# Shaping a minibinder for P36

A methionine stands on a loop of the target, the 6-Cys domain of sporozoite surface protein P36 from Plasmodium yoelii yoelii, and several side chains of a 66-residue minibinder gather around it. The structures and binding effects here are a model's estimates, not measurements.

Target sequence: YIKGCDYGNNQGKYKFLTKPVKYTSNPICEIDAYPGDVVGINCNSYTTKMQGARLEPEGCFAMVYFSILTMKFIKTNVNNIMPNAKYYPDLASHPGNQNSKIFLTSYLLIPNEVDRDILIYCNCSYNGNKGLAIYRIFSTKA

Starting binder: RRRERRRRVIREFGQVFMELAESNRELNAFWSGSSGKAPEIDLEKVLSPKDFRRLERLKAEIERLA

Predicted complex (target, then binder):
Amino acid sequence: YIKGCDYGNNQGKYKFLTKPVKYTSNPICEIDAYPGDVVGINCNSYTTKMQGARLEPEGCFAMVYFSILTMKFIKTNVNNIMPNAKYYPDLASHPGNQNSKIFLTSYLLIPNEVDRDILIYCNCSYNGNKGLAIYRIFSTKA
Amino acid sequence: RRRERRRRVIREFGQVFMELAESNRELNAFWSGSSGKAPEIDLEKVLSPKDFRRLERLKAEIERLA
Repeated sequence: YIKGCDYGNNQGKYKFLTKPVKYTSNPICEIDAYPGDVVGINCNSYTTKMQGARLEPEGCFAMVYFSILTMKFIKTNVNNIMPNAKYYPDLASHPGNQNSKIFLTSYLLIPNEVDRDILIYCNCSYNGNKGLAIYRIFSTKA
Repeated sequence: RRRERRRRVIREFGQVFMELAESNRELNAFWSGSSGKAPEIDLEKVLSPKDFRRLERLKAEIERLA
């Protein structure tokens, strides 16, 4: 089962992902995820309005923003938080001016065992706009 | 019930954090990656005492409901 955030305009290609909602000045997407789930983000659009799109941190979900118990906001490799999580980039989502390791659509397999509840974050940034995505990963099934 | 309350508090923590990430200049700059150098930002040093305590109370409740 795949869930996540769709900031792109790809003619329904990613309609199984959630469209962000504009609560504030930025579009926001909030995802609850559980052990064994696959979460995703699509920051890939072929319209000129999203030209120059990038994920923040670069390489998300391999790298994520993470809020931890020390009240710090940290950029870190996802495997530092969930050692058995698996990162799956969409190879077709490579930006046109690329670096071959950077993808605008990617997925993260949540391990079957998660030892604590975790908040991770990614942005889809384009042309002065910020799409905010929060993934609430719970340690027990729904 | 305890598990559901814990999840509600985790959701509230995330929503409050996103509200602050939108409105706080330093947190917004870090969130946007404009710094590039620092691997972390200390919320106590960048948030107002009121905003920091709001998040801190939610975090403590999450831990209490473990």

That methionine is target M71. The binder's first helix crosses target L119, Y121 and I134, its second meets Y65 and F73, and its third rests against the methionine's loop. A short binder strand and its flanks pair with the backbone of target M71, F73 and K75. Each candidate is compared with the working design, the best so far.

## R3Q, M18L and K59W

Is a colleague justified in expecting this candidate to bind more poorly? Yes, predicted binding slips slightly, so the starting design stays.

Originally, binder R3 touches target T140, M18 lies against target L132 and I134, and K59 hydrogen-bonds to the target's L69 backbone. The candidate cannot be placed reliably, so contacts cannot tell us which replacement matters.

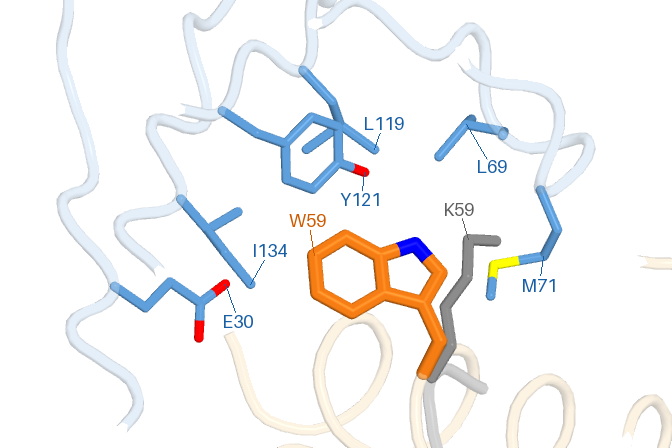
K59W near target L69 and M71, with the old binder laid onto the new pose, the old side chain gray, the new orange and target residues blue. Throughout, dashed lines are the polar contacts of just the one model drawn; only those that persist from model to model count as bonds in the text.

## E22Q, W31T and S32N

If we make these replacements, does binding suffer? No, it is predicted to improve slightly, and all three are kept.

In the second helix, T31 gives up tryptophan's packing against target Y121, N123 and L132, but retains F73 and hydrogen-bonds to K130. Binder N28 gains a backbone bond to that lysine. Binder Q22 trades a bond to target S25 for packing against N26 and I28, while binder position 32 remains peripheral. No replacement can be credited separately.

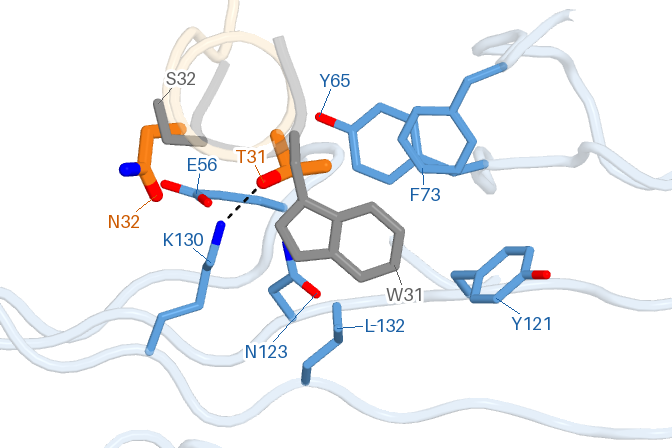
W31T and S32N beside target Y65, F73, N123 and K130.

## P39D

Does P39D help, hurt or do neither? Neither, in the prediction, so proline stays.

This binder loop position keeps its backbone bond to target K75, and aspartate adds a salt bridge there. Perhaps competition from water makes that bridge worth little.

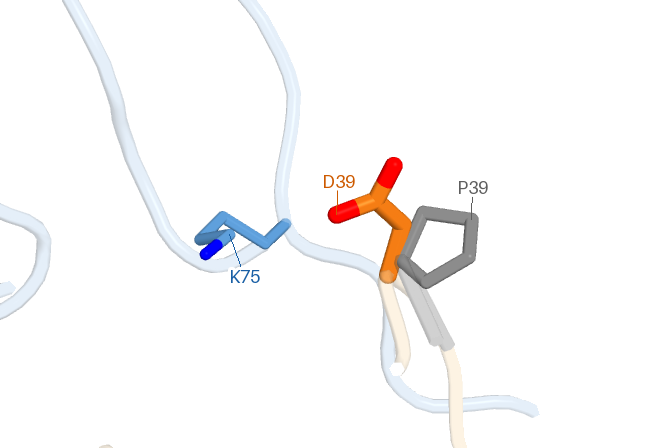
P39D beside target K75.

## T31F, S34D and L43W

Does this candidate enhance binding? No, predicted binding falls sharply, and it is set aside.

In the working design, T31 bonds to target K130, S34 has no lasting partner, and L43 nestles against target M71 and K72. Added bulk or charge might disturb the fit, but without a trustworthy pose the cause stays open.

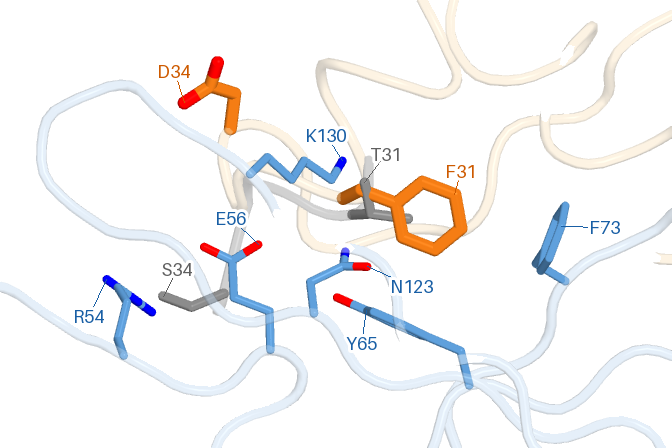
T31F and S34D near target R54, E56, Y65 and K130.

## Q15R

What might Q15R do to recognition of the target? Predicted recognition improves, and arginine is carried forward.

On the first helix, glutamine rests against target E30, whereas arginine only grazes it. Binder R7 gains a bond to the target's S139 backbone. Attraction between opposite charges is plausible, though these contacts hardly explain the gain.

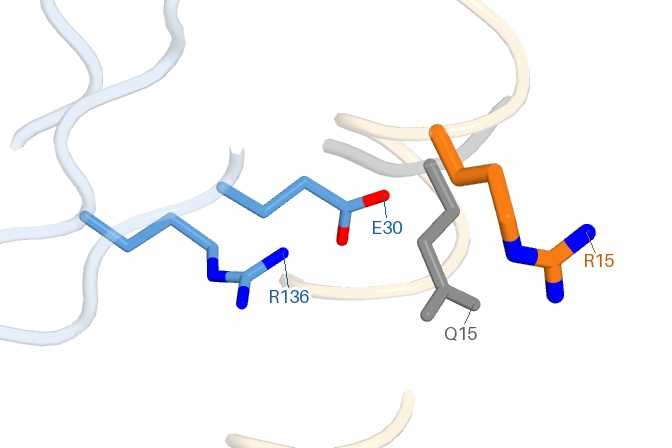
Q15R near target E30 and R136.

## R3S, F13I and F17W

How do these replacements change affinity? They are predicted to lower it greatly, and none is kept.

All sit on the first helix. Beforehand, binder R3 bonds to the backbone of target T140 and K141, F13 touches target L69, M71 and L119, and F17 meets target F73 and Y121. Tryptophan may crowd that site, but the new pose is too uncertain to assign blame.

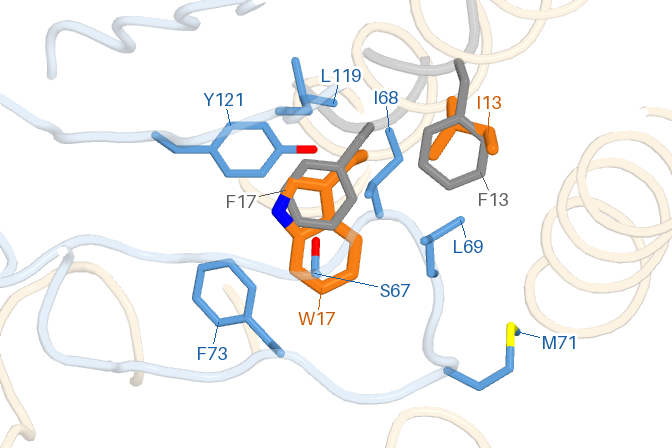
F17W and F13I among target M71, F73, L119 and Y121.

## M18A, N28S and T31F

Would you agree with a colleague who expects poorer binding here? Computed binding is actually comparable, and the working design stays.

Binder A18 still touches target I28, L132 and I134, and binder S28 preserves the bonds to target K130. F31 keeps target Y65 but loses F73 and its own K130 bond. Phenylalanine is tolerated in this company, so it seems unlikely to explain the earlier T31F candidate's fall alone.

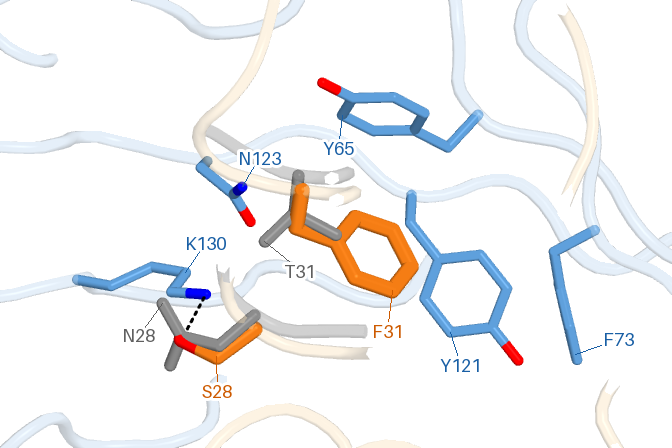
T31F and N28S beside target Y65, F73 and K130.

## G14A

Would binding suffer with G14A? No, it is expected to hold steady, and glycine remains.

The added methyl group on the first helix reaches target L119 and I134, where glycine makes little contact. Meanwhile, binder L55 and I62 lose touch with the methionine's loop, possibly offsetting that packing.

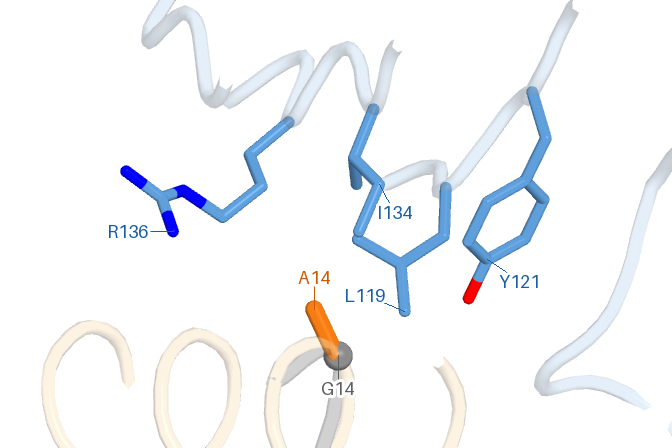
G14A near target L119, Y121 and I134.

## F13L

How would you rate F13L: helpful, harmful or neutral? It is modelled as neutral and is not adopted.

Leucine retains target L119 but loses the ring's contacts with L69 and M71. A smaller hydrophobic side chain apparently suffices at this first-helix position.

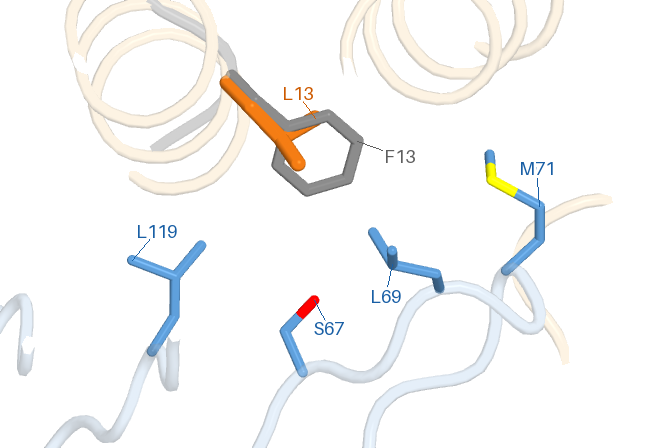
F13L beside target L69, M71 and L119.

## A21I

Does A21I strengthen binding? Yes, in the prediction, and it joins the working design.

Alanine on the first helix scarcely reaches target L132. Isoleucine presses against both L132 and F73, suggesting that its branched hydrocarbon fills unused hydrophobic space.

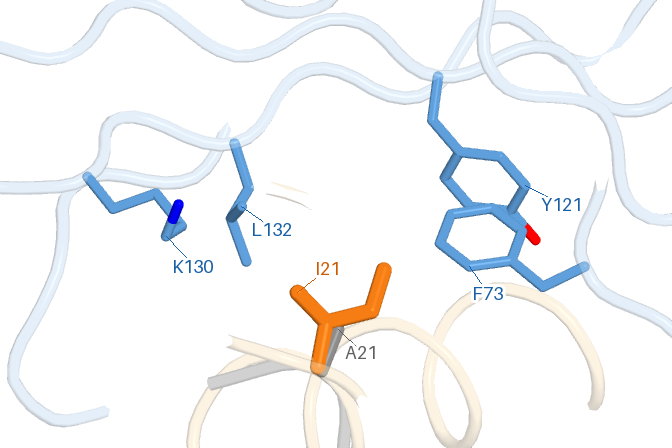
A21I among target F73, Y121 and L132.

## M18T

What becomes of recognition with M18T? It looks essentially the same in the model, so methionine stays.

The shorter, more polar threonine keeps target I28 but loses Y121, L132 and I134. Binder I21 picks up target Y121, perhaps compensating. As with alanine earlier, methionine's reach seems dispensable.

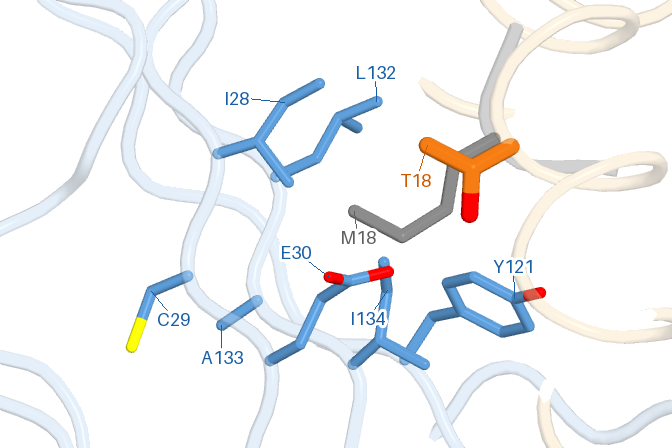
M18T near target I28, Y121, L132 and I134.

## F17E, I41V and L43Y

Which way, if any, does affinity move with this candidate? Predicted affinity rises, and all three replacements are kept.

Binder E17 still lies against target F73 and Y121, and adds hydrogen bonds to S67 and Y121. Their hydroxyl groups may let a carboxylate suit this otherwise oily patch. On the binder's strand, V41 loses side-chain contact with target F73, while nearby Y43 gains it, and both preserve their backbone bonds. The gain belongs to the combination.

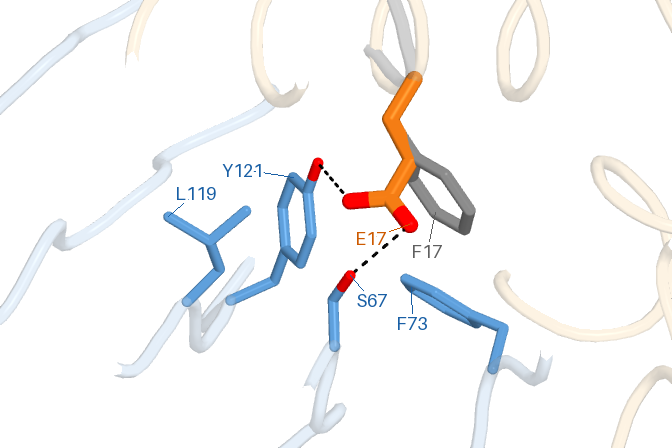
F17E among target S67, F73 and Y121.

## M18W, F30Y and E40I

Is it true, as a colleague suspects, that this candidate binds more poorly? Yes, predicted binding weakens, and it is dropped.

Binder W18 reaches target Y23 but loses E30 and Y121. In the second helix, Y30 exchanges packing against target I74 for a bond to the K75 backbone. On the strand, I40 keeps its packing but forfeits the salt bridge with target K72. That loss or the bulkier tryptophan could be responsible.

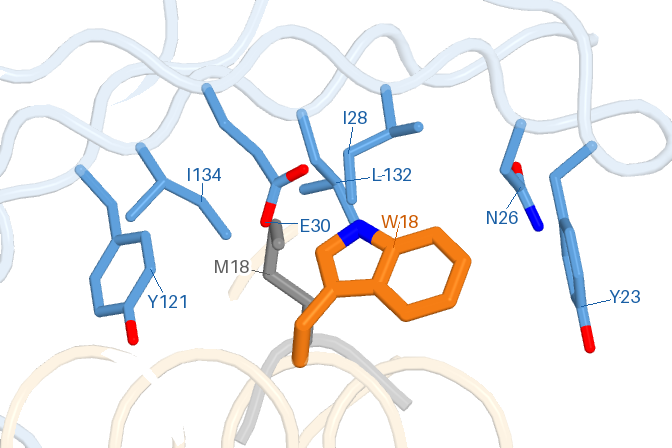
M18W near target Y23, I28, L132 and I134.

## F52M

If we introduce F52M, is binding harmed? No, predicted binding stays level, and phenylalanine remains.

Either side chain leans from the third helix onto target M71, suggesting that this contact does not require a ring.

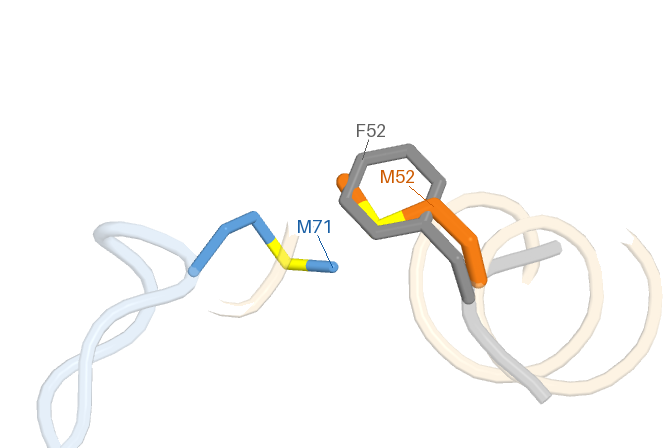
F52M beside target M71.

## E56D

Is binder E56D a help, a hindrance or neutral? It is predicted to help slightly, and it is kept.

Both acids merely brush target M71 from the third helix. Elsewhere, binder I10 and F13 gain target I68, while F13 loses L69. Any benefit is probably indirect, since the local contacts do not explain it.

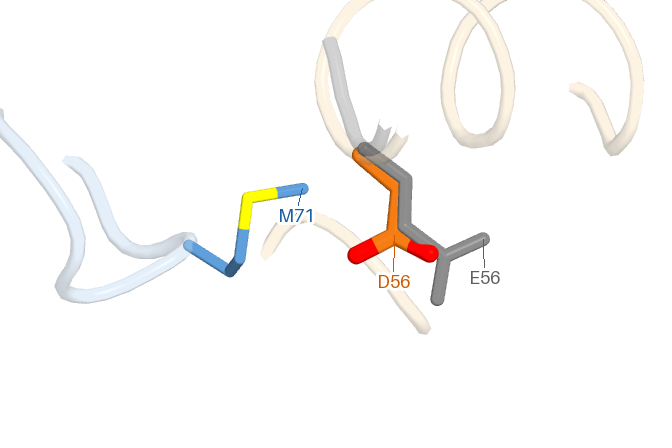
Binder E56D near target M71.

## What this target wants

The best design overall carries Q15R, F17E, A21I, E22Q, W31T, S32N, I41V, L43Y and E56D. It is predicted to bind far better than the start, with a confidently modelled interface.

Final binder: RRRERRRRVIREFGRVEMELIQSNRELNAFTNGSSGKAPEVDYEKVLSPKDFRRLDRLKAEIERLA

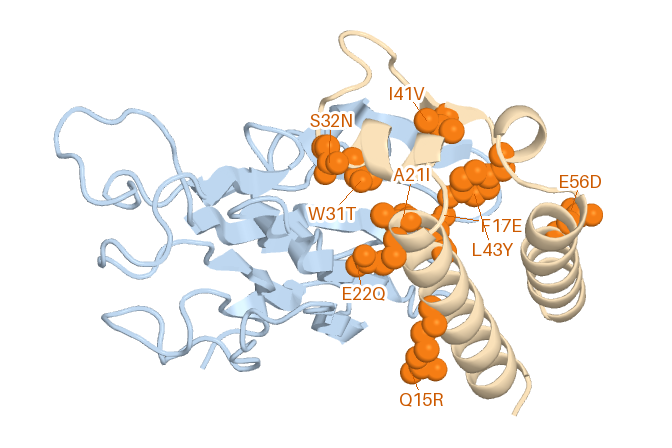
The whole final complex, with the target pale blue, the binder pale orange and side chains that differ from the start as orange spheres.

The predictions favor a first helix with hydrophobic side chains at 10 and 13 against target I68 and L119, and isoleucine at 21 against F73 and L132. Around these, binder R6, R11 and R15 pair with target D117, D32 and E30. Within the combinations tried, the predictions also favor glutamate at binder 17 facing target S67 and Y121, threonine at 31 near target K130, and tyrosine at 43 beside target M71.

The favored design preserves backbone pairing at binder 39, 41 and 43, the E40 bridge to target K72, and hydrophobic cover for M71 from binder 52 and 55. Binder positions 13 and 18 tolerate some trimming, and extra contacts at 14 or 39 bring no predicted gain. Added tryptophan calls for caution: every candidate introducing it fares worse in the model, though always alongside other replacements.